The binder, an antibody Fv, covers a patch of helices and loops on the retrotransposon gag domain-containing protein of Austropuccinia psidii MF-1. The patch is largely aromatic and aliphatic, with a lysine and a glutamate on one helix. All structures and binding outcomes described here are computed, and none has been measured.

Target sequence: MKVLEFFDGTQPFKVRSFIQSCQLIFHNDPENFSQDGKKVLYATSFLIGRAAKWIEPYLPNLTNQDPNYLLNSWKLFESQLLTLFGDPSEVRKAESELDSLRMKEGGNVLLYIA

Starting design: VH: QVQLTESGPGLVAPSQSLSITCTVSGFSLSSFRLHWVRQPPGKGLEWLVVIIVEEHPQYNSALKSRLSISKDNSKSQVFLKMNSLQTDDTAMYYCARIRFGLYWGQGTTLTVSS VL: DIELTQSPATLSVTPGDSVSLSCRASQSVSDLLHWYQQKSHESPRLLIKYADELESGIPSRFSGSGSGTDFTLSINSVETEDFGMYFCQQSESLEFTFGGGTKLEIK

Predicted starting complex, target first:
Amino acid sequence: MKVLEFFDGTQPFKVRSFIQSCQLIFHNDPENFSQDGKKVLYATSFLIGRAAKWIEPYLPNLTNQDPNYLLNSWKLFESQLLTLFGDPSEVRKAESELDSLRMKEGGNVLLYIA
Amino acid sequence: QVQLTESGPGLVAPSQSLSITCTVSGFSLSSFRLHWVRQPPGKGLEWLVVIIVEEHPQYNSALKSRLSISKDNSKSQVFLKMNSLQTDDTAMYYCARIRFGLYWGQGTTLTVSS
Amino acid sequence: DIELTQSPATLSVTPGDSVSLSCRASQSVSDLLHWYQQKSHESPRLLIKYADELESGIPSRFSGSGSGTDFTLSINSVETEDFGMYFCQQSESLEFTFGGGTKLEIK
Repeated sequence: MKVLEFFDGTQPFKVRSFIQSCQLIFHNDPENFSQDGKKVLYATSFLIGRAAKWIEPYLPNLTNQDPNYLLNSWKLFESQLLTLFGDPSEVRKAESELDSLRMKEGGNVLLYIA
Repeated sequence: QVQLTESGPGLVAPSQSLSITCTVSGFSLSSFRLHWVRQPPGKGLEWLVVIIVEEHPQYNSALKSRLSISKDNSKSQVFLKMNSLQTDDTAMYYCARIRFGLYWGQGTTLTVSS
Repeated sequence: DIELTQSPATLSVTPGDSVSLSCRASQSVSDLLHWYQQKSHESPRLLIKYADELESGIPSRFSGSGSGTDFTLSINSVETEDFGMYFCQQSESLEFTFGGGTKLEIK
């Protein structure tokens, strides 16, 4: 059984592994995680320290139905995690590598984007 | 509204086990962390445990060997068990929901005495 | 774990006085330090979160300051309802810890 570690946002190299662990849990329990709101709330339960401080302002408004509201979109949530706690050079490096692959040939870019 | 209510045995002999129940209303246990905190008479607060998902609790490291926590989502109840009770386990025991403006129960008194 | 040391242990004051309570952490907790009030026979009540953010519904005579290891709770013009215990709590680590408390009592 996979156990999700608490994430405090102090170690940028752990951001992707935290996201990947969440995605494996969602994949293995699709009935419970059919909605993005449940995915995001589950993940926020494992945030501590400065990561918990970041998410706390969003938690009082659980009835917000705006699709651009952080707690309603897994894609937005993971994007914000990467932006706020990830390695800025890794984001810039990944974008540069994607652009280079598109320019050279139409290879398998899907693995690169994920 | 959000309410938390603790219940327990009140008086227990040394070396026996404690079981305390927190009954909640106004929110779903599947979506929120629940904490146990205790307070010996005339002293400060001591954090005991947090439960998010039954298989992923985090315990106070000094007390980990004597504590276990579980929940029943259908009854809206969380159960704290403590083994090998000693007189210095005498305290008020609180359950609390930290997120969304911190909610505390009224507490239940445990006295450990022969 | 991160120890929180509160001082003084007791403050005796007259209503109308202004006071400051200290909380010192054994290592940096950045601004992840929170203040609670607990009156006799009641559950703790959150006053200040994240060092200096006043919780909704708490009177503006309460304020917080500090970062890293040194934190202060200030009460301007203490009222009779303010007497009781005050605790700090850190959320920097997985294992939350509380300070030992400062008792605010009438002189």

Numbering is sequential along each chain and follows no antibody scheme. At the start, CDR-H2 lies against target Val3, Phe6, Tyr42, Ser45 and Phe46, and heavy-chain Arg33 hydrogen-bonds to the backbone of target Ser45 and Leu47. CDR-H3 rests on target Leu59, while the light chain meets target Phe6, Ile48, Gly49, Lys53 and Glu56. Each mutant is built on and compared with the incumbent, the best design so far.

## Mutant 1: CDR-H3

Changing heavy-chain arginine 99 to glutamine and phenylalanine 100 to alanine leaves predicted binding essentially unchanged. Both original residues lie against target Leu59. The alanine keeps that contact, while the glutamine only grazes target Thr44 and Ser45, and heavy-chain Ser31 picks up target Leu41. Neither large side chain seems to contribute much in this pose. The starting design remains the incumbent.

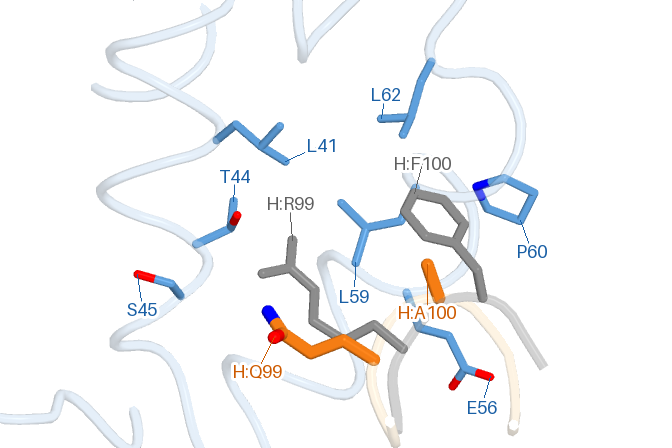
Heavy-chain arginine 99 to glutamine and phenylalanine 100 to alanine, with old side chains gray, new ones orange, and target residues including Thr44, Ser45 and Leu59 blue. Throughout, dashed lines are the polar contacts of just the one model drawn; some don't hold up in repeat predictions, and the text doesn't count them.

## Mutant 2: CDR-H2

With heavy-chain isoleucine 52 to valine and proline 57 to alanine, the design is predicted to bind more tightly and becomes the incumbent. The valine keeps target Phe6 and Phe46 but gives up Ser45, and heavy-chain Gln58 loses target Phe6. Heavy-chain position 57 has no stable contact before or after. The contacts do not explain the gain.

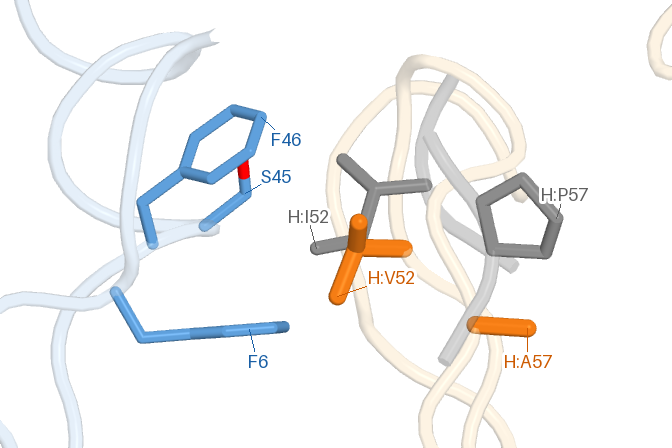
Heavy-chain isoleucine 52 to valine and proline 57 to alanine, with target Phe6, Ser45 and Phe46.

## Mutant 3: CDR-H3 and CDR-L2

Heavy-chain arginine 99 to isoleucine plus light-chain tyrosine 50 to valine is predicted to impair binding severely. No reliable pose emerges. In the incumbent, the arginine only brushes target Glu56, whereas the tyrosine hydrogen-bonds to it and lies against target Lys53. Valine has neither the hydroxyl nor the reach, making it the likelier cause.

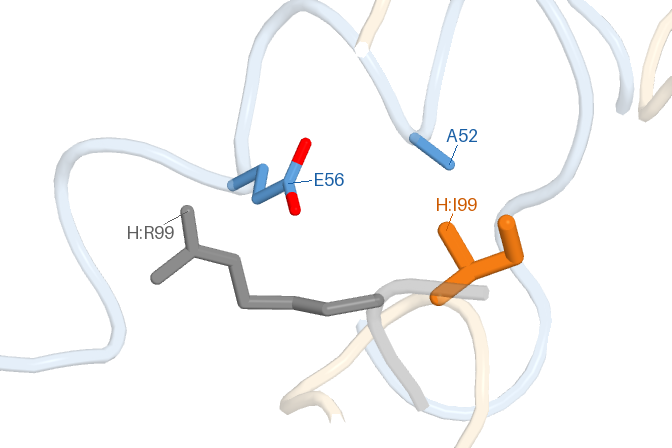
Heavy-chain arginine 99 to isoleucine, with target Ala52 and Glu56.

## Mutant 4: CDR-H1 and CDR-L3

After heavy-chain serine 31 to aspartate and light-chain leucine 94 to tyrosine, predicted binding is about the same. Where the serine skims target Leu41, the aspartate packs against it and forms a salt bridge with target Lys38. The tyrosine covers target Phe6 and Ile48, as the leucine does. The new charge pair may only repay the cost of shedding water. Neither replacement is kept.

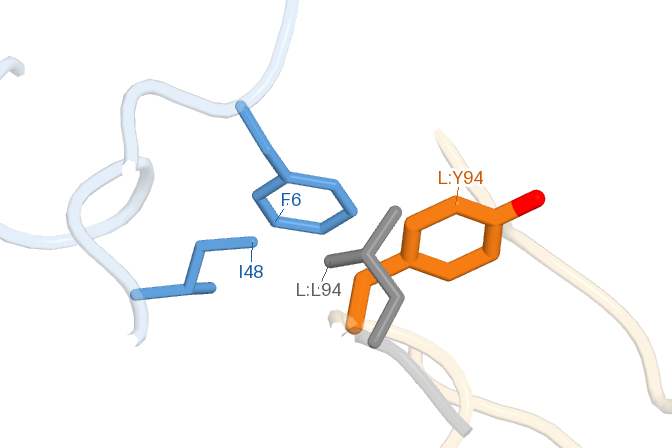
Light-chain leucine 94 to tyrosine, with target Phe6 and Ile48.

## Mutant 5: CDR-H2 and CDR-L3

The mutant carrying heavy-chain valine 53 to isoleucine and light-chain serine 91 to tyrosine is expected to be a much weaker binder. It cannot be placed on the target with confidence. The original valine nestles against target Tyr42, Ser45 and Phe46, and the serine just reaches target Gly49. Either new side chain might fit poorly, but their effects cannot be separated.

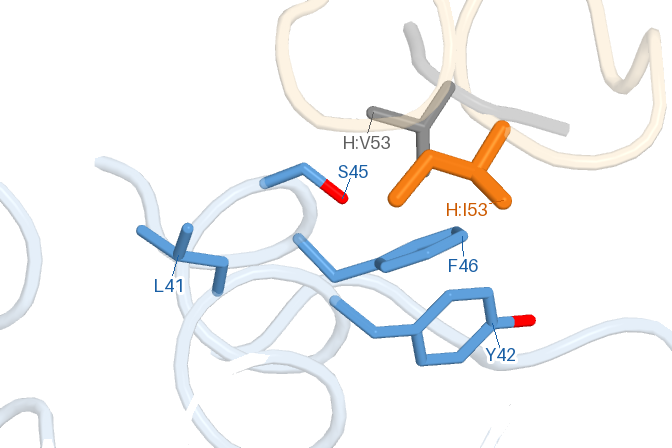
Heavy-chain valine 53 to isoleucine, with target Tyr42, Ser45 and Phe46.

## Mutant 6: CDR-H3 and CDR-L1

Heavy-chain phenylalanine 100 to tyrosine with light-chain leucine 32 to phenylalanine comes out behind in the prediction. Heavy-chain position 100 adds target Ile55 and Leu59 to its contact with Glu56, and light-chain position 32 adds target Arg50 to Gly49 and Lys53. However, light-chain Leu94 loses target Ile48, suggesting that the added bulk shifts the binder.

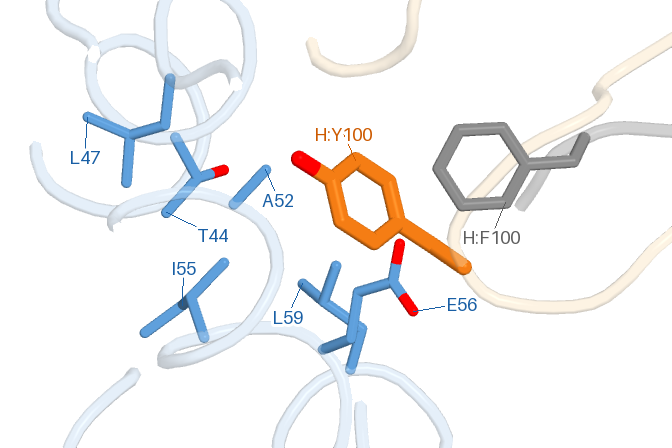
Heavy-chain phenylalanine 100 to tyrosine near target Ile55, Glu56 and Leu59, with the old binder overlaid on the new pose.

## Mutant 7: CDR-H2 and CDR-L2

With heavy-chain histidine 56 to tyrosine and light-chain tyrosine 50 to phenylalanine, predicted binding is reduced. Heavy-chain position 56 trades target Val3 and Phe46 for Phe6. Light-chain Phe50 still meets target Lys53 and Glu56 but, lacking a hydroxyl, loses the hydrogen bond to the glutamate. Either change could account for the decline.

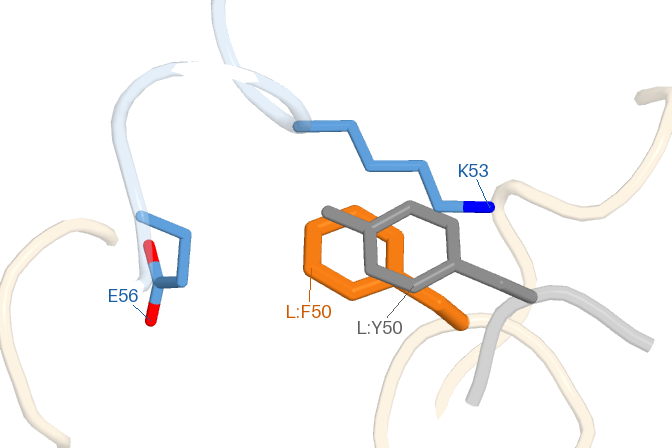
Light-chain tyrosine 50 to phenylalanine, with target Lys53 and Glu56.

## Mutant 8: CDR-H2 and CDR-L3

Heavy-chain glutamate 54 to tyrosine and light-chain serine 91 to glutamine give a design predicted to bind more weakly. The glutamate hydrogen-bonds to target Tyr42 and lies against Tyr42 and Phe46. The tyrosine touches target Phe33 and Tyr42 without that bond, which may be the cost. The glutamine, like the serine, makes only glancing contact around target Gly49.

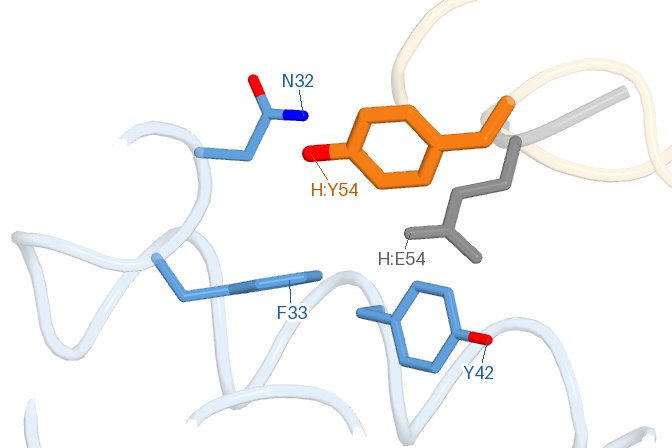
Heavy-chain glutamate 54 to tyrosine near target Phe33 and Tyr42, with the old binder overlaid on the new pose.

## Mutant 9: CDR-H2

Heavy-chain valine 52 to tyrosine with glutamate 54 to valine comes out far behind in the prediction, and its pose is uncertain. A tyrosine may be too large for the site against target Phe6 and Phe46, which accommodates valine or isoleucine. The new valine also cannot reproduce the glutamate's hydrogen bond to target Tyr42.

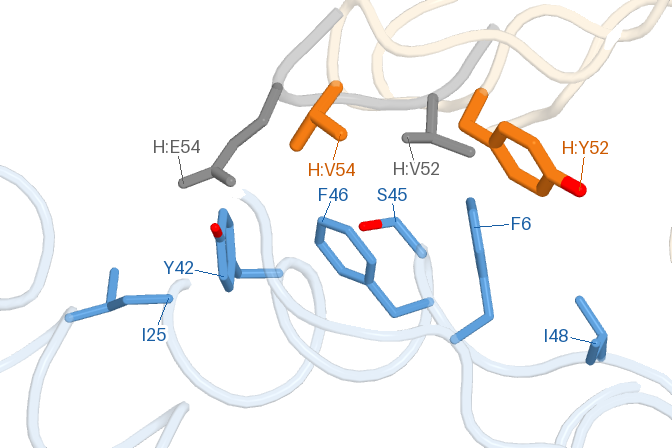
Heavy-chain valine 52 to tyrosine and glutamate 54 to valine, with target Phe6, Tyr42 and Phe46.

## Mutant 10: CDR-L1 and CDR-L2

Changing light-chain aspartate 31 to glutamate and tyrosine 50 to lysine is predicted to impair binding greatly. No dependable model of the complex results. In the incumbent, both residues engage target Lys53, the aspartate by a salt bridge and the tyrosine by packing. A lysine in place of the ring could repel that residue, and the longer acid could misalign the bridge.

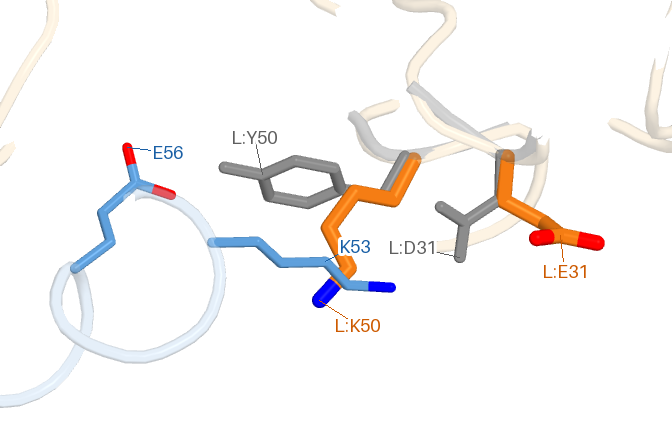
Light-chain aspartate 31 to glutamate and tyrosine 50 to lysine near target Lys53 and Glu56, with the mutant overlaid on the earlier pose.

## Mutant 11: CDR-H3

With heavy-chain arginine 99 to phenylalanine and leucine 102 to asparagine, the design is predicted to bind far more tightly and becomes the incumbent. The arginine hardly reaches target Glu56, but the ring settles against target Ala52, Ile55 and Glu56, and heavy-chain Phe100 gains target Thr44. Heavy-chain position 102 has no lasting contact in either form. Burying this mostly nonpolar surface under a flat ring plausibly drives the gain, though neither replacement is tested alone.

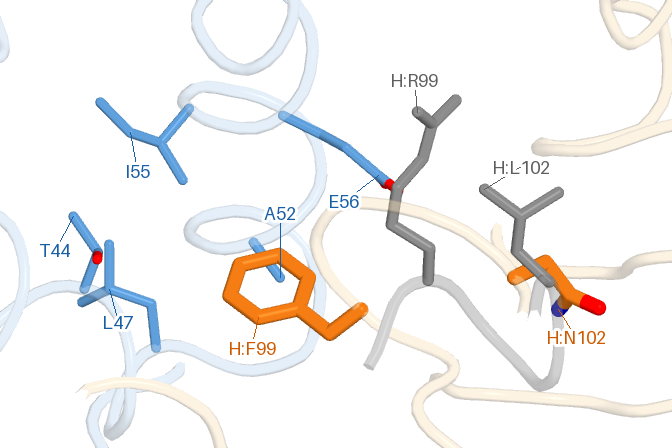
Heavy-chain arginine 99 to phenylalanine and leucine 102 to asparagine, with target Ala52, Ile55 and Glu56 and the old binder overlaid on the new pose.

## Mutant 12: CDR-H2

Heavy-chain glutamate 54 to glycine plus histidine 56 to glutamate is expected to make a stronger binder, and both are carried forward. By now heavy-chain Glu54 has no stable contact, and the glycine only brushes target Tyr42. Heavy-chain Glu56 keeps the histidine's packing on target Val3 and Phe46 but loses its hydrogen bond to the Leu4 backbone.

Heavy-chain Phe32, Arg33 and Val50 gain packing on target Pro60, Ser45 and Phe6 respectively, while heavy-chain Ser31 loses target Leu41 and heavy-chain Val53 loses target Phe46. Glycine's flexibility may let the loops settle differently.

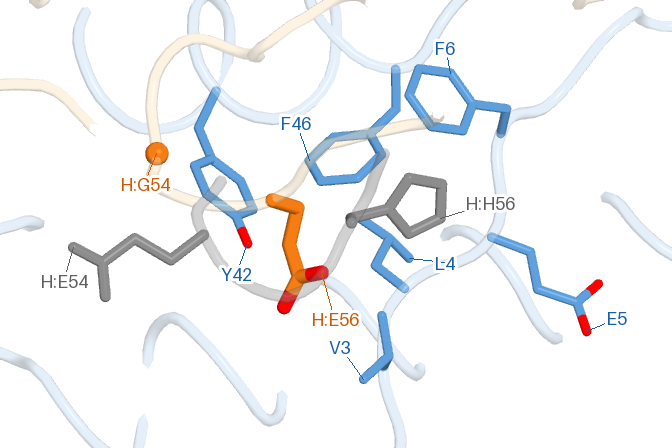
Heavy-chain glutamate 54 to glycine and histidine 56 to glutamate, with target Val3, Tyr42 and Phe46.

## Mutant 13: CDR-H1 and CDR-L3

Heavy-chain serine 31 to asparagine with light-chain serine 93 to glycine comes out about level in the prediction. The asparagine firms up the serine's faint contacts with target Leu41 and Leu62 and hydrogen-bonds to target Lys38. The glycine newly grazes target Ile48. Heavy-chain Phe100 loses target Leu59, perhaps offsetting these additions. The incumbent stands.

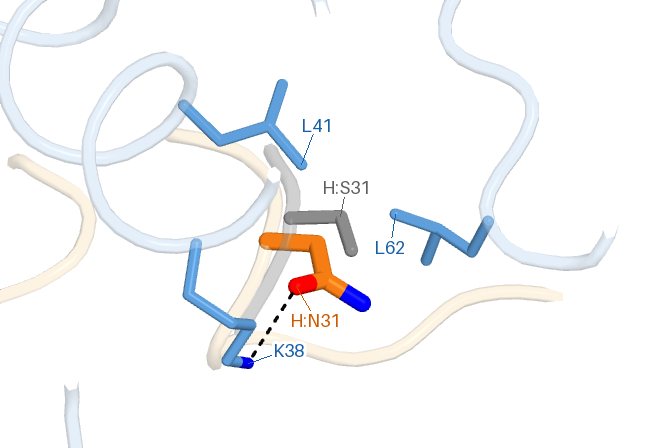
Heavy-chain serine 31 to asparagine, with target Lys38, Leu41 and Leu62.

## Mutant 14: CDR-H3 and CDR-L3

After heavy-chain phenylalanine 100 to alanine and light-chain serine 91 to threonine, predicted binding is effectively unchanged. The alanine gives up packing on target Thr44, Ile55, Glu56 and Pro60 but keeps Leu59, and its backbone still hydrogen-bonds to target Glu56. The threonine gains a backbone hydrogen bond with target Gly49, and heavy-chain Phe99 reaches target Leu59. Either the lost ring is dispensable or these gains compensate. Neither replacement is kept.

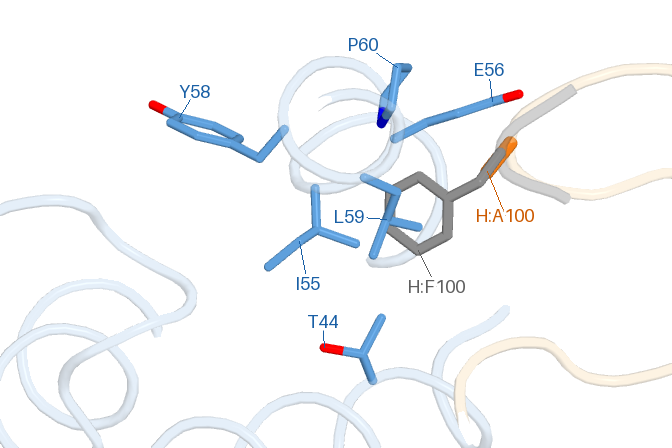
Heavy-chain phenylalanine 100 to alanine, with target Thr44, Ile55, Glu56, Leu59 and Pro60.

## Mutant 15: CDR-H2 and CDR-L3

Heavy-chain valine 53 to alanine and light-chain serine 91 to arginine give a design predicted to bind about as tightly as the incumbent, which stays. The alanine loses packing on target Ser45 but keeps its backbone hydrogen bond there and its contact with target Tyr42. The arginine bonds to target Gly49 backbone to backbone. Reliance on main-chain atoms may explain why these particular replacements are tolerated.

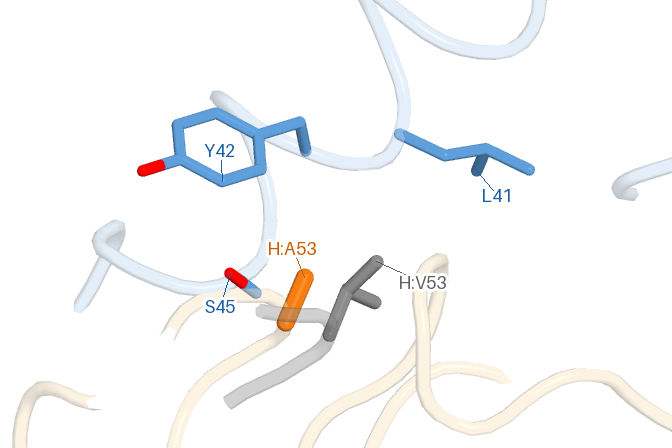
Heavy-chain valine 53 to alanine, with target Leu41, Tyr42 and Ser45.

## The resulting design

The best design is mutant 12, which is predicted to bind far more tightly than the start and has a confidently modelled interface. It carries heavy-chain isoleucine 52 to valine, glutamate 54 to glycine, histidine 56 to glutamate, proline 57 to alanine, arginine 99 to phenylalanine and leucine 102 to asparagine.

Final design: VH: QVQLTESGPGLVAPSQSLSITCTVSGFSLSSFRLHWVRQPPGKGLEWLVVIVVGEEAQYNSALKSRLSISKDNSKSQVFLKMNSLQTDDTAMYYCARIFFGNYWGQGTTLTVSS VL: DIELTQSPATLSVTPGDSVSLSCRASQSVSDLLHWYQQKSHESPRLLIKYADELESGIPSRFSGSGSGTDFTLSINSVETEDFGMYFCQQSESLEFTFGGGTKLEIK

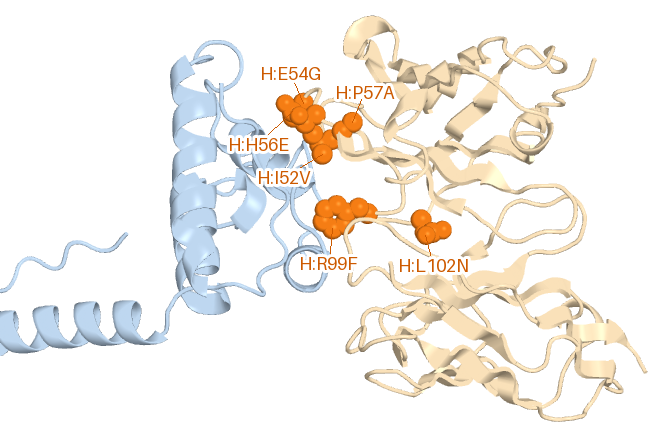
The whole final complex, with the target pale blue, the binder pale orange and side chains that differ from the start as orange spheres.

## What the target wants

Because replacements come in pairs, preferences at single positions are inferences. The predictions favor phenylalanine at heavy-chain 99, against target Thr44, Ala52, Ile55 and Glu56, and a compact aliphatic residue at heavy-chain 52, against target Phe6 and Phe46. With those in place, they favor heavy-chain Gly54 together with Glu56, which keeps contact with target Val3 and Phe46.

They also favor retaining light-chain Tyr50, whose ring meets target Lys53 and whose hydroxyl suits target Glu56, alongside the salt bridge from light-chain Asp31 to target Lys53. Light-chain Leu32 and Leu94 supply nonpolar packing. Heavy-chain Arg33 bonds to the target backbone in both the starting and final designs, though it is never varied.

Extra polar contacts at heavy-chain 31 bring no evident predicted gain, and alanine appears tolerated at heavy-chain 53 and 100. The predictions argue against replacing light-chain Tyr50, and against tyrosine at heavy-chain 52, 54 or 56. They also disfavor heavy-chain Ile53 paired with light-chain Tyr91, and heavy-chain Tyr100 paired with light-chain Phe32.